Designing a minibinder against a clostridial alkaline-shock protein

A lone tyrosine marks the middle of the C-terminal strand of the target, an alkaline-shock protein from Clostridia. That strand, a neighboring helix and the loop leading into the helix form the site for an 82-residue minibinder. All structures and effects described here are predictions from a structural model, plausible but untested by experiment.

Target sequence: MRIQTELGEIGISNEVIRAIAGDAASACFGVRGMTGTSLGDGLSRLLHRGVMTTGVSVRTEDDELVIALHVATGDGVNIPAVSRSIISEVRYRVQEATGLRVKRIDVYVDHVRG

Starting binder: GNDDKEIRIKVKVEVNDGKYANLKIYFELRKGKFYSLIKIYPKRKLSKEEIEKIKEKAKKIAKEYAKKFNIEVEEIPIEVFQ

This is the structural model for those sequences.
């Protein structure tokens, strides 16, 4: 990803943005962790890269970031409140780190009743 | 603020109802309102009576989760996939 600054153009990898977003989300109150998506790739786990980027996708729309977060929450949490807190924290951390505007953050909460 | 209107939250609850069906219960925030949907996936061919029973059970479960999650919804439509 490329960023225009007063000093010129800077490239930031999607992996770095995903790591920042994942770290911010996982640290929020009420979040038990980031949920893996379709991969389930043991190789990604061995490299430990998936731990920081699990459950995070990033893309660009009109030079602004669109971030999707897949999180697990505890039972009985106020999901609207927790989700808004996650969105606020992730937006702040990513915008501060990258200088890019975050257009939208989508929060996906998966819950399985056993 | 304007940021609240661009917020999207999607909640999926998966319920394994043992003998009869798997349930997927969705809550989605769009434009400041929560919408809900129940999808029922029978594990075998169910009778008309069995379908009505699982529909009522699924509604109860969905309402319990909405309350637990502090999500306000008015109607919860149901789709059955045989």
């Amino acid at each position: 990803m490329r960023i225009q600054t007063e000093l010129g153009e800077i490239g930031i990898s999607n992996e770095v943005i995903r790591a920042i977003a994942g770290d911010a989300a996982s640290a929020c109150f009420g979040v038990r962790g980031m949920t893996g998506t379709s991969l389930g790739d043991g190789l990604s786990r061995l490299l430990h890269r998936g731990v920081m980027t699990t459950g995070v996708s990033v893309r660009t729309e009109d030079d602004e970031l669109v971030i999707a977060l897949h999180v697990a929450t505890g039972d009985g949490v106020n999901i609207p409140a927790v989700s808004r807190s996650i969105i606020s924290e992730v937006r702040y951390r990513v915008q501060e780190a990258t200088g890019l505007r975050v257009k939208r953050i989508d929060v996906y909460v998966d819950h399985v009743r056993g | 603020g304007n940021d609240d209107k661009e917020i999207r939250i999607k909640v999926k609850v998966e319920v394994n109802d043992g003998k009869y069906a798997n349930l997927k219960i969705y809550f989605e925030l769009r434009k400041g309102k929560f919408y809900s949907l129940i999808k029922i996936y029978p594990k075998r061919k169910l009778s008309k009576e069995e379908i009505e029973k699982i529909k009522e059970k699924a509604k109860k479960i969905a309402k319990e989760y909405a309350k637990k999650f502090n999500i306000e919804v008015e109607e919860i439509p149901i789709e059955v996939f045989q």

The binder's first strand pairs with the target's last, with R8, K10, K12 and E14 making backbone hydrogen bonds to target V107, V109, H111 and R113. Beside this seam, binder I7, I9, V11 and F34 face the target helix, while Y65 and F69 reach over from the binder's own helix.

The first variant is F69H. The phenylalanine lies against target I79 and H111 and shares a backbone hydrogen bond with I79. Predicted affinity increases greatly, and this becomes the current lead. The histidine keeps the I79 contacts, settles against target D75 and G76, and hydrogen bonds to the backbone of V77. A loop with available backbone groups probably suits a ring that can both pack and hydrogen bond.

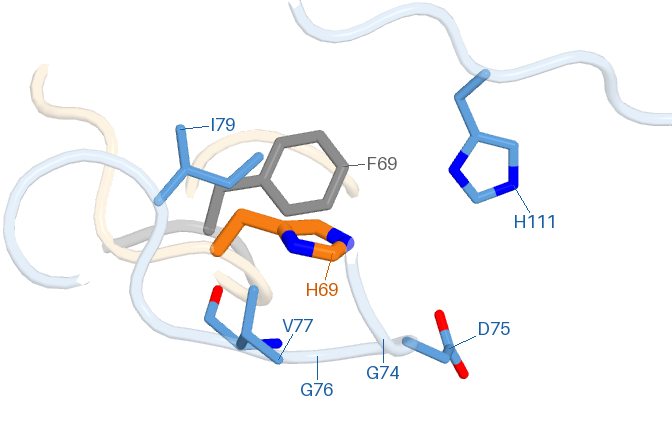
F69H beside target D75, G76, V77 and I79, with the old side chain in gray, the new one in orange and target residues in blue. Here and below, any dashes link polar atoms that lie close in one sampled model; the discussion ignores those that don't recur across predictions.

D3E lengthens an acid in the binder's N-terminal loop that only grazes target R91. Predicted affinity is essentially unchanged, and the mutation is not kept. Glutamate makes the same glancing contact, so the extra reach apparently adds little.

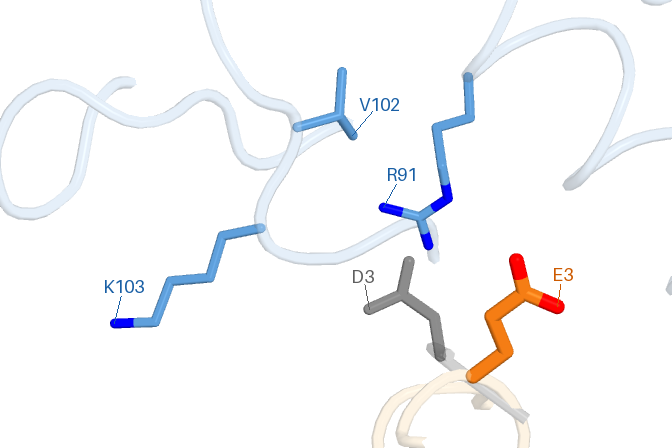
D3E near target R91, V102 and K103.

V11A trims a side chain on the pairing strand that rests on target I79 and V109. It is predicted to weaken binding, so valine stays. Alanine loses I79 and hardly reaches V109, which probably leaves this hydrophobic patch underfilled.

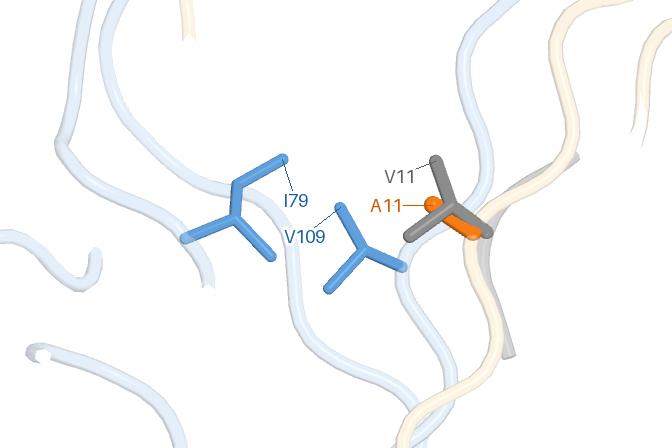
V11A opposite target I79 and V109.

D3A removes the loop acid that brushes target R91. Predicted binding holds steady, and the current lead stands. Alanine has no persistent contact with the target, suggesting that this position contributes little in the present design.

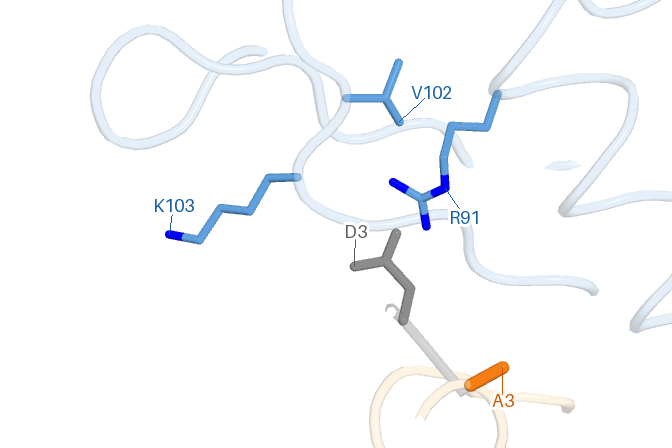
D3A with target R91, V102 and K103.

I7D puts a charge just before the pairing strand, where isoleucine leans on R84 and I87 of the target helix. The mutation is predicted to strengthen binding and joins the current lead. Aspartate still touches I87, forms a salt bridge with target R91 and hydrogen bonds to the backbone of target I105. Binder R8 also gains a backbone bond to I105, extending the strand pairing. These gains seem to outweigh a lost salt bridge between binder D4 and target R84.

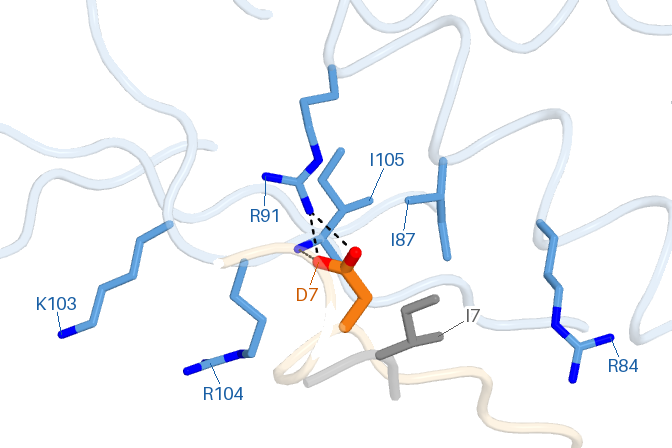
I7D among target R84, I87, R91 and I105.

I9H replaces the strand isoleucine that sits against target S83. Predicted affinity decreases sharply, and the variant is dropped. Histidine touches both S83 and target V107, so lost contacts do not explain the result. Possibly a polar ring is costly to enclose between helix and strand without a hydrogen-bond partner.

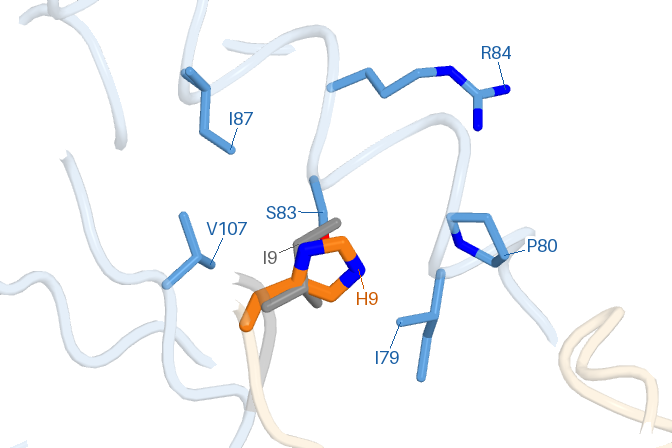
I9H near target S83, I87 and V107.

V11I adds a carbon to the valine that meets target I79 and V109. There is no appreciable change in predicted affinity, and valine remains. Isoleucine touches the same pair, so the patch seems to accept a larger branched side chain without rewarding it.

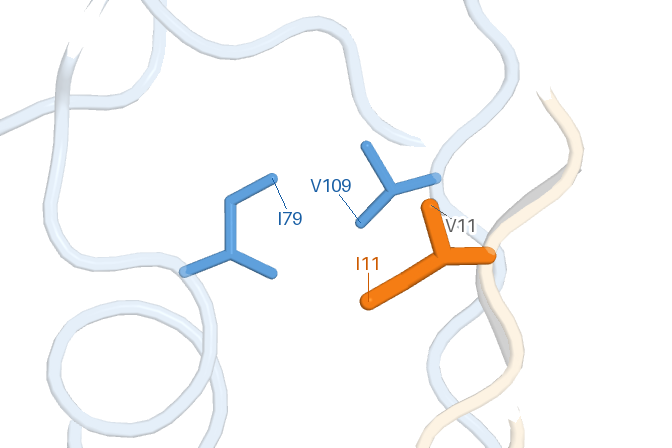
V11I opposite target I79 and V109.

The next variant combines D4A, E6I, I9V and H69L. In the current lead, D4 skims target R91, E6 rests on target R104, I9 meets target S83, and H69 holds the target loop from D75 to I79. The set is predicted to destabilize the complex severely and is discarded. A4 and I6 make only marginal contacts, and V9 still meets S83. L69 retains I79 but gives up D75, G76 and the V77 hydrogen bond, while binder K68 loses its salt bridge to D75. Releasing the loop is a likely cause, though the mutations are not separated here.

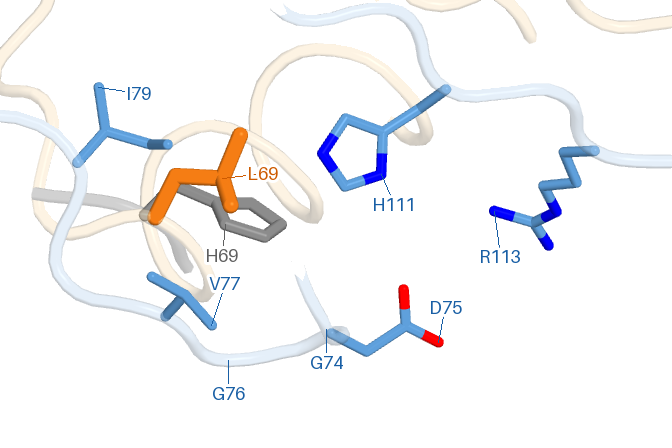
H69L beside target D75, G76, V77 and I79.

H69F by itself restores the starting phenylalanine in place of the histidine bonded to target V77. Predicted affinity decreases, so histidine is retained. Phenylalanine holds only target I79, and the neighbors suffer too: binder Y65 leaves I79, and K68 loses its bridge to target D75. The histidine may help seat this whole end of the binder helix.

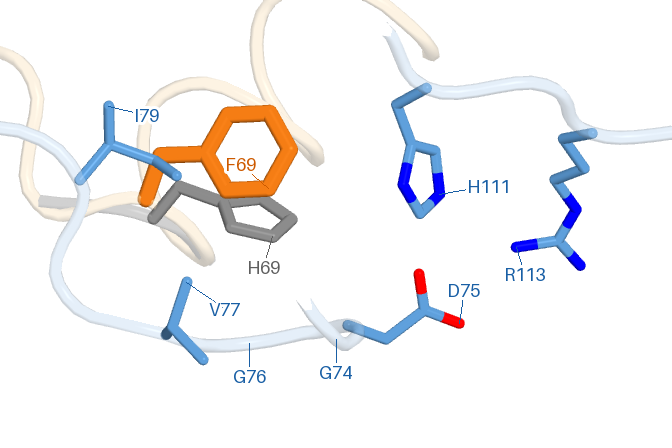
H69F with target D75, V77, I79 and R113.

D3S, D7G, V11I and N70H come together. At this stage D3 pairs with target R101 and touches K103, D7 engages target I87, R91 and I105, V11 covers target I79 and V109, and N70 lies on target N78. The combination is predicted to diminish binding and is set aside. I11 and H70 preserve their predecessors' contacts, but S3 disengages and G7 makes neither the salt bridge nor the hydrogen bond. Removing acids from beside a basic surface is a plausible explanation.

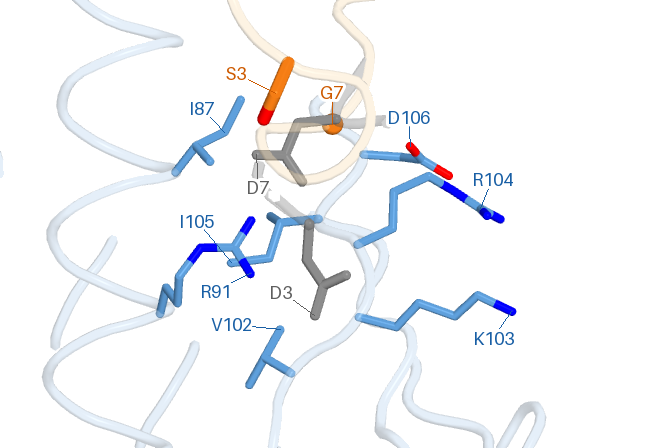
D7G and D3S near target I87, R91, K103 and I105.

F34W enlarges a ring on the binder's third strand that rests on target P80. Predicted binding is about the same, leaving the current lead in place. Tryptophan covers the same proline, and although binder H69 gains a hydrogen bond to the backbone of target G76, either ring appears adequate.

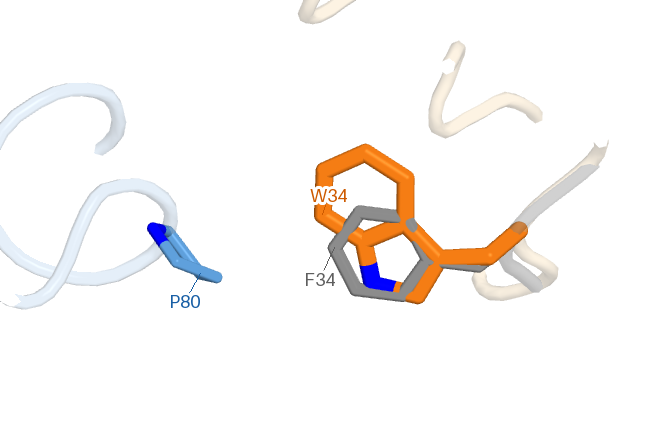
F34W beside target P80.

Another variant joins F34W to K5D, L29F and K48E. Apart from F34 on target P80, these residues are peripheral: L29 on the second strand grazes target R84, while K5 in the loop and K48 in the helix have no lasting partner. Together the mutations are predicted to stabilize the complex, and all four enter the current lead. W34 stays on P80 and the others make no steady target contact, so the contacts offer no explanation. Exchanging lysines for acids might suit the arginine-rich site at a distance, but no single mutation can be credited.

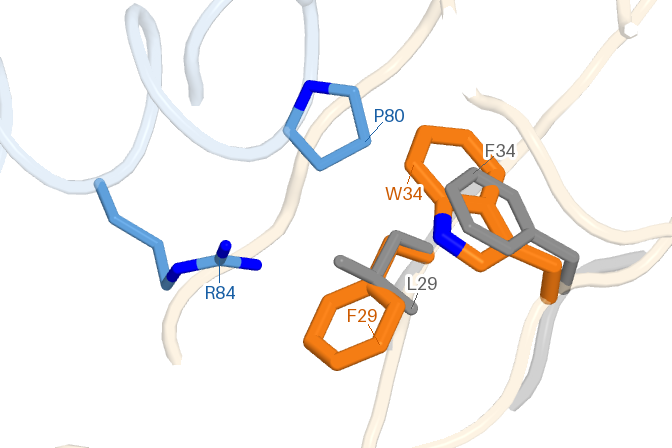
F34W and L29F with target P80 and R84.

E14S shortens a strand residue whose backbone bonds to target H111 and R113. The change is predicted to leave binding much as it is and is not adopted. Serine keeps those bonds, although binder V15 slips off R113. Position 14 evidently works mainly through its backbone.

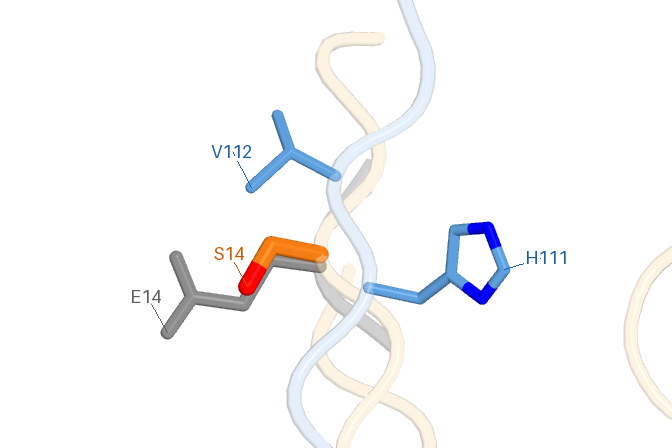
E14S alongside target H111 and V112.

R8F replaces an arginine that pairs through its backbone with target I105 and V107 but brings its charge close to target R104. Predicted affinity decreases, and arginine stays. Phenylalanine keeps the backbone bonds and lies against target D106 and Y108; meanwhile binder E6 leaves R104 and D5 gains a salt bridge to target K103. The contacts do not readily explain the decline, a reminder that removing an apparent repulsion need not help.

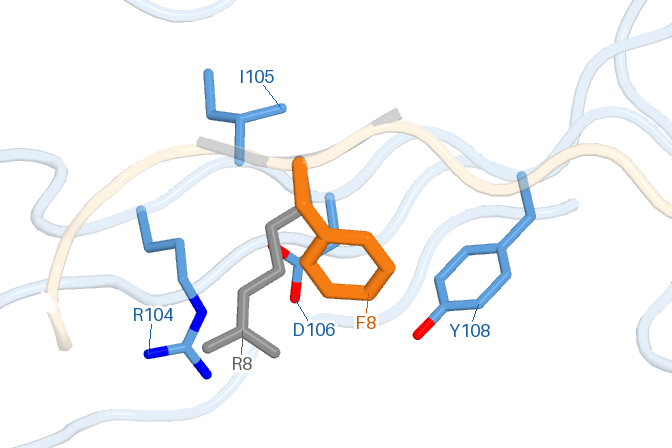
R8F across from target R104, D106 and Y108.

V11M, V13T, K68H and H69F alter both strand and helix. V11 sits on target I79 and V109, V13 just reaches target H111, K68 bridges to target D75, and H69 bonds to target V77. This variant is predicted to weaken binding greatly and is not carried forward. M11 keeps its partners, T13 has none, H68 hydrogen bonds to D75, and F69 lies along the loop without the V77 bond. Backbone bonds from binder K12 and E14 are also lost, so a frayed strand pairing may compound the changes at the loop.

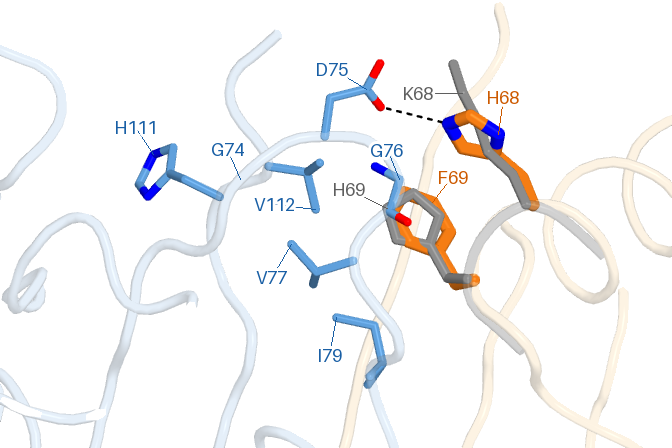
H69F and K68H beside target D75, G76, V77 and I79.

D3E returns in a setting where the aspartate forms a salt bridge with target R101. Predicted affinity scarcely moves, and aspartate is kept. Glutamate finds no steady partner, which suggests that this peripheral bridge is worth little.

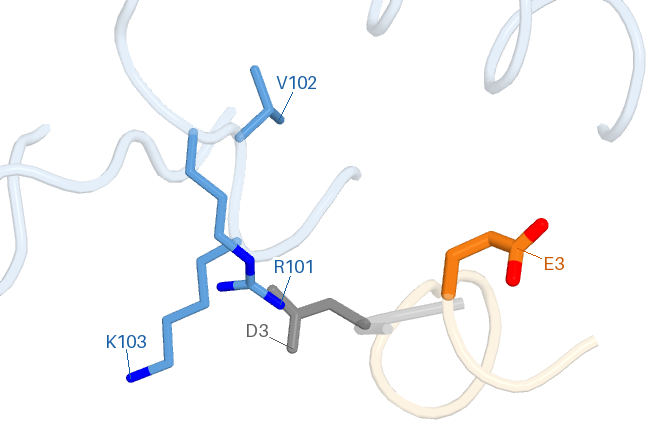
D3E near target R101, V102 and K103.

H69F is now made alone in the current lead, again replacing the ring that touches target D75, G76 and I79 and bonds to V77. The decrease in predicted affinity is large, and histidine remains. Phenylalanine keeps only its I79 contacts, binder V11 and Y65 both come off I79, and K68 loses its bridge to D75. This supports the idea that the histidine organizes the packing around it.

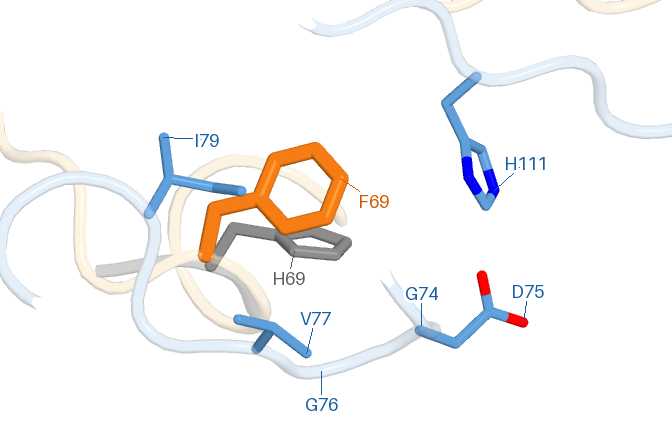
H69F with target D75, G76, V77 and I79.

D3E, R8E, D17N and H69L span the interface. D3 pairs with target R101, R8 sits on the strand near target R104, D17 touches target G114, and H69 holds the target loop. The set is predicted to diminish binding sharply and is dropped. E3 disengages, E8 keeps the strand pairing but meets a like charge in target D106, and N17 gains a hydrogen bond to G114. L69 touches target I79 and P80 with neither of the histidine's hydrogen bonds. That loss probably matters, although its share is not isolated.

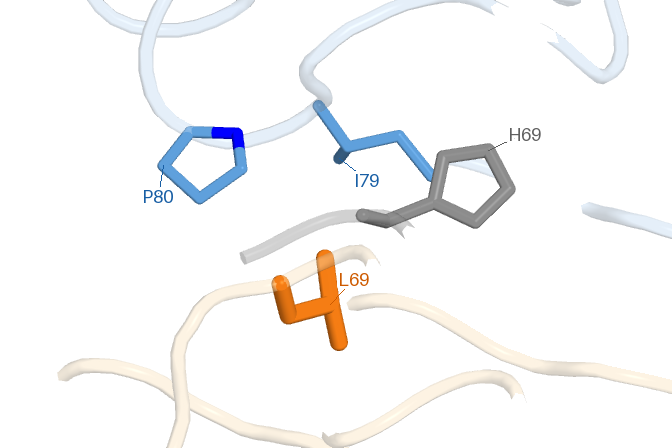
H69L near target I79 and P80, with the old binder superimposed on the new pose.

K12R, V13G, K68R and I71M are tried as a group. K12 makes backbone bonds to target V109 and H111, V13 brushes H111, K68 engages target D75 and G76, and I71 rests on target P80. The group is predicted to destabilize the complex, so the current lead stands. R12 gains a salt bridge to target D110, R68 keeps the one to D75, and M71 touches target I79 and P80. However, G13 makes no contact, and backbone bonds to target H111 and R113 disappear. Glycine favors strands poorly and may loosen this end of the pairing.

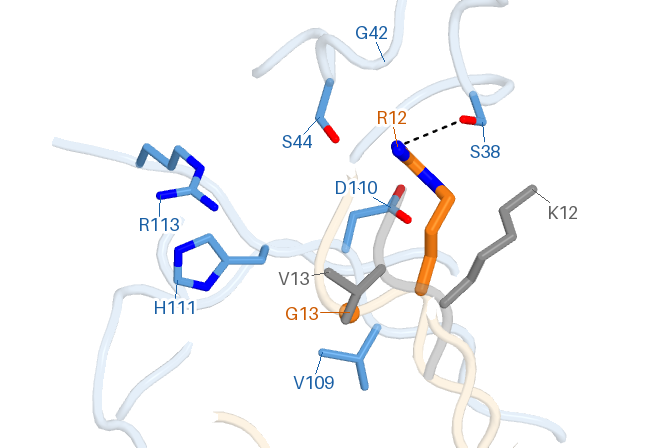
K12R and V13G alongside target V109, D110, H111 and R113.

The best design overall carries K5D, I7D, L29F, F34W, K48E and F69H. Its predicted affinity is far higher than that of the starting binder, and its interface is modelled with confidence.

Final binder: GNDDDEDRIKVKVEVNDGKYANLKIYFEFRKGKWYSLIKIYPKRKLSEEEIEKIKEKAKKIAKEYAKKHNIEVEEIPIEVFQ

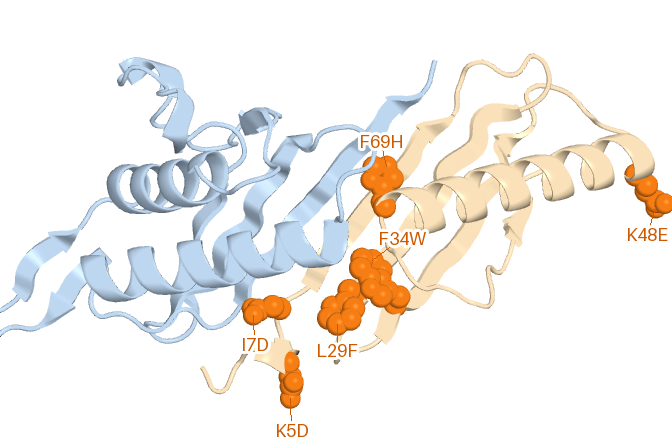
The whole final complex, with the target in pale blue, the binder in pale orange and side chains that differ from the start as orange spheres.

The predictions favor a binder that pairs an unbroken strand with target I105 through R113, using the backbones of positions 8, 10, 12 and 14, and supports it with polar anchors. The clearest is histidine at binder position 69, bonded to the backbone of target V77 and flanked by Y65 on target I79 and K68 on target D75. The other is aspartate at position 7, reaching target R91 and I105. Between them, the model favors isoleucine at 9 and valine or isoleucine at 11, and accepts either phenylalanine or tryptophan at 34 over target P80. Positions 3 and 14 tolerate the substitutions tried alone, and a more acidic binder surface may help, though that is not isolated. The predictions argue against phenylalanine at 69 or 8, histidine at 9 and alanine at 11, and, less directly, against leucine at 69 and glycine at 7 or 13.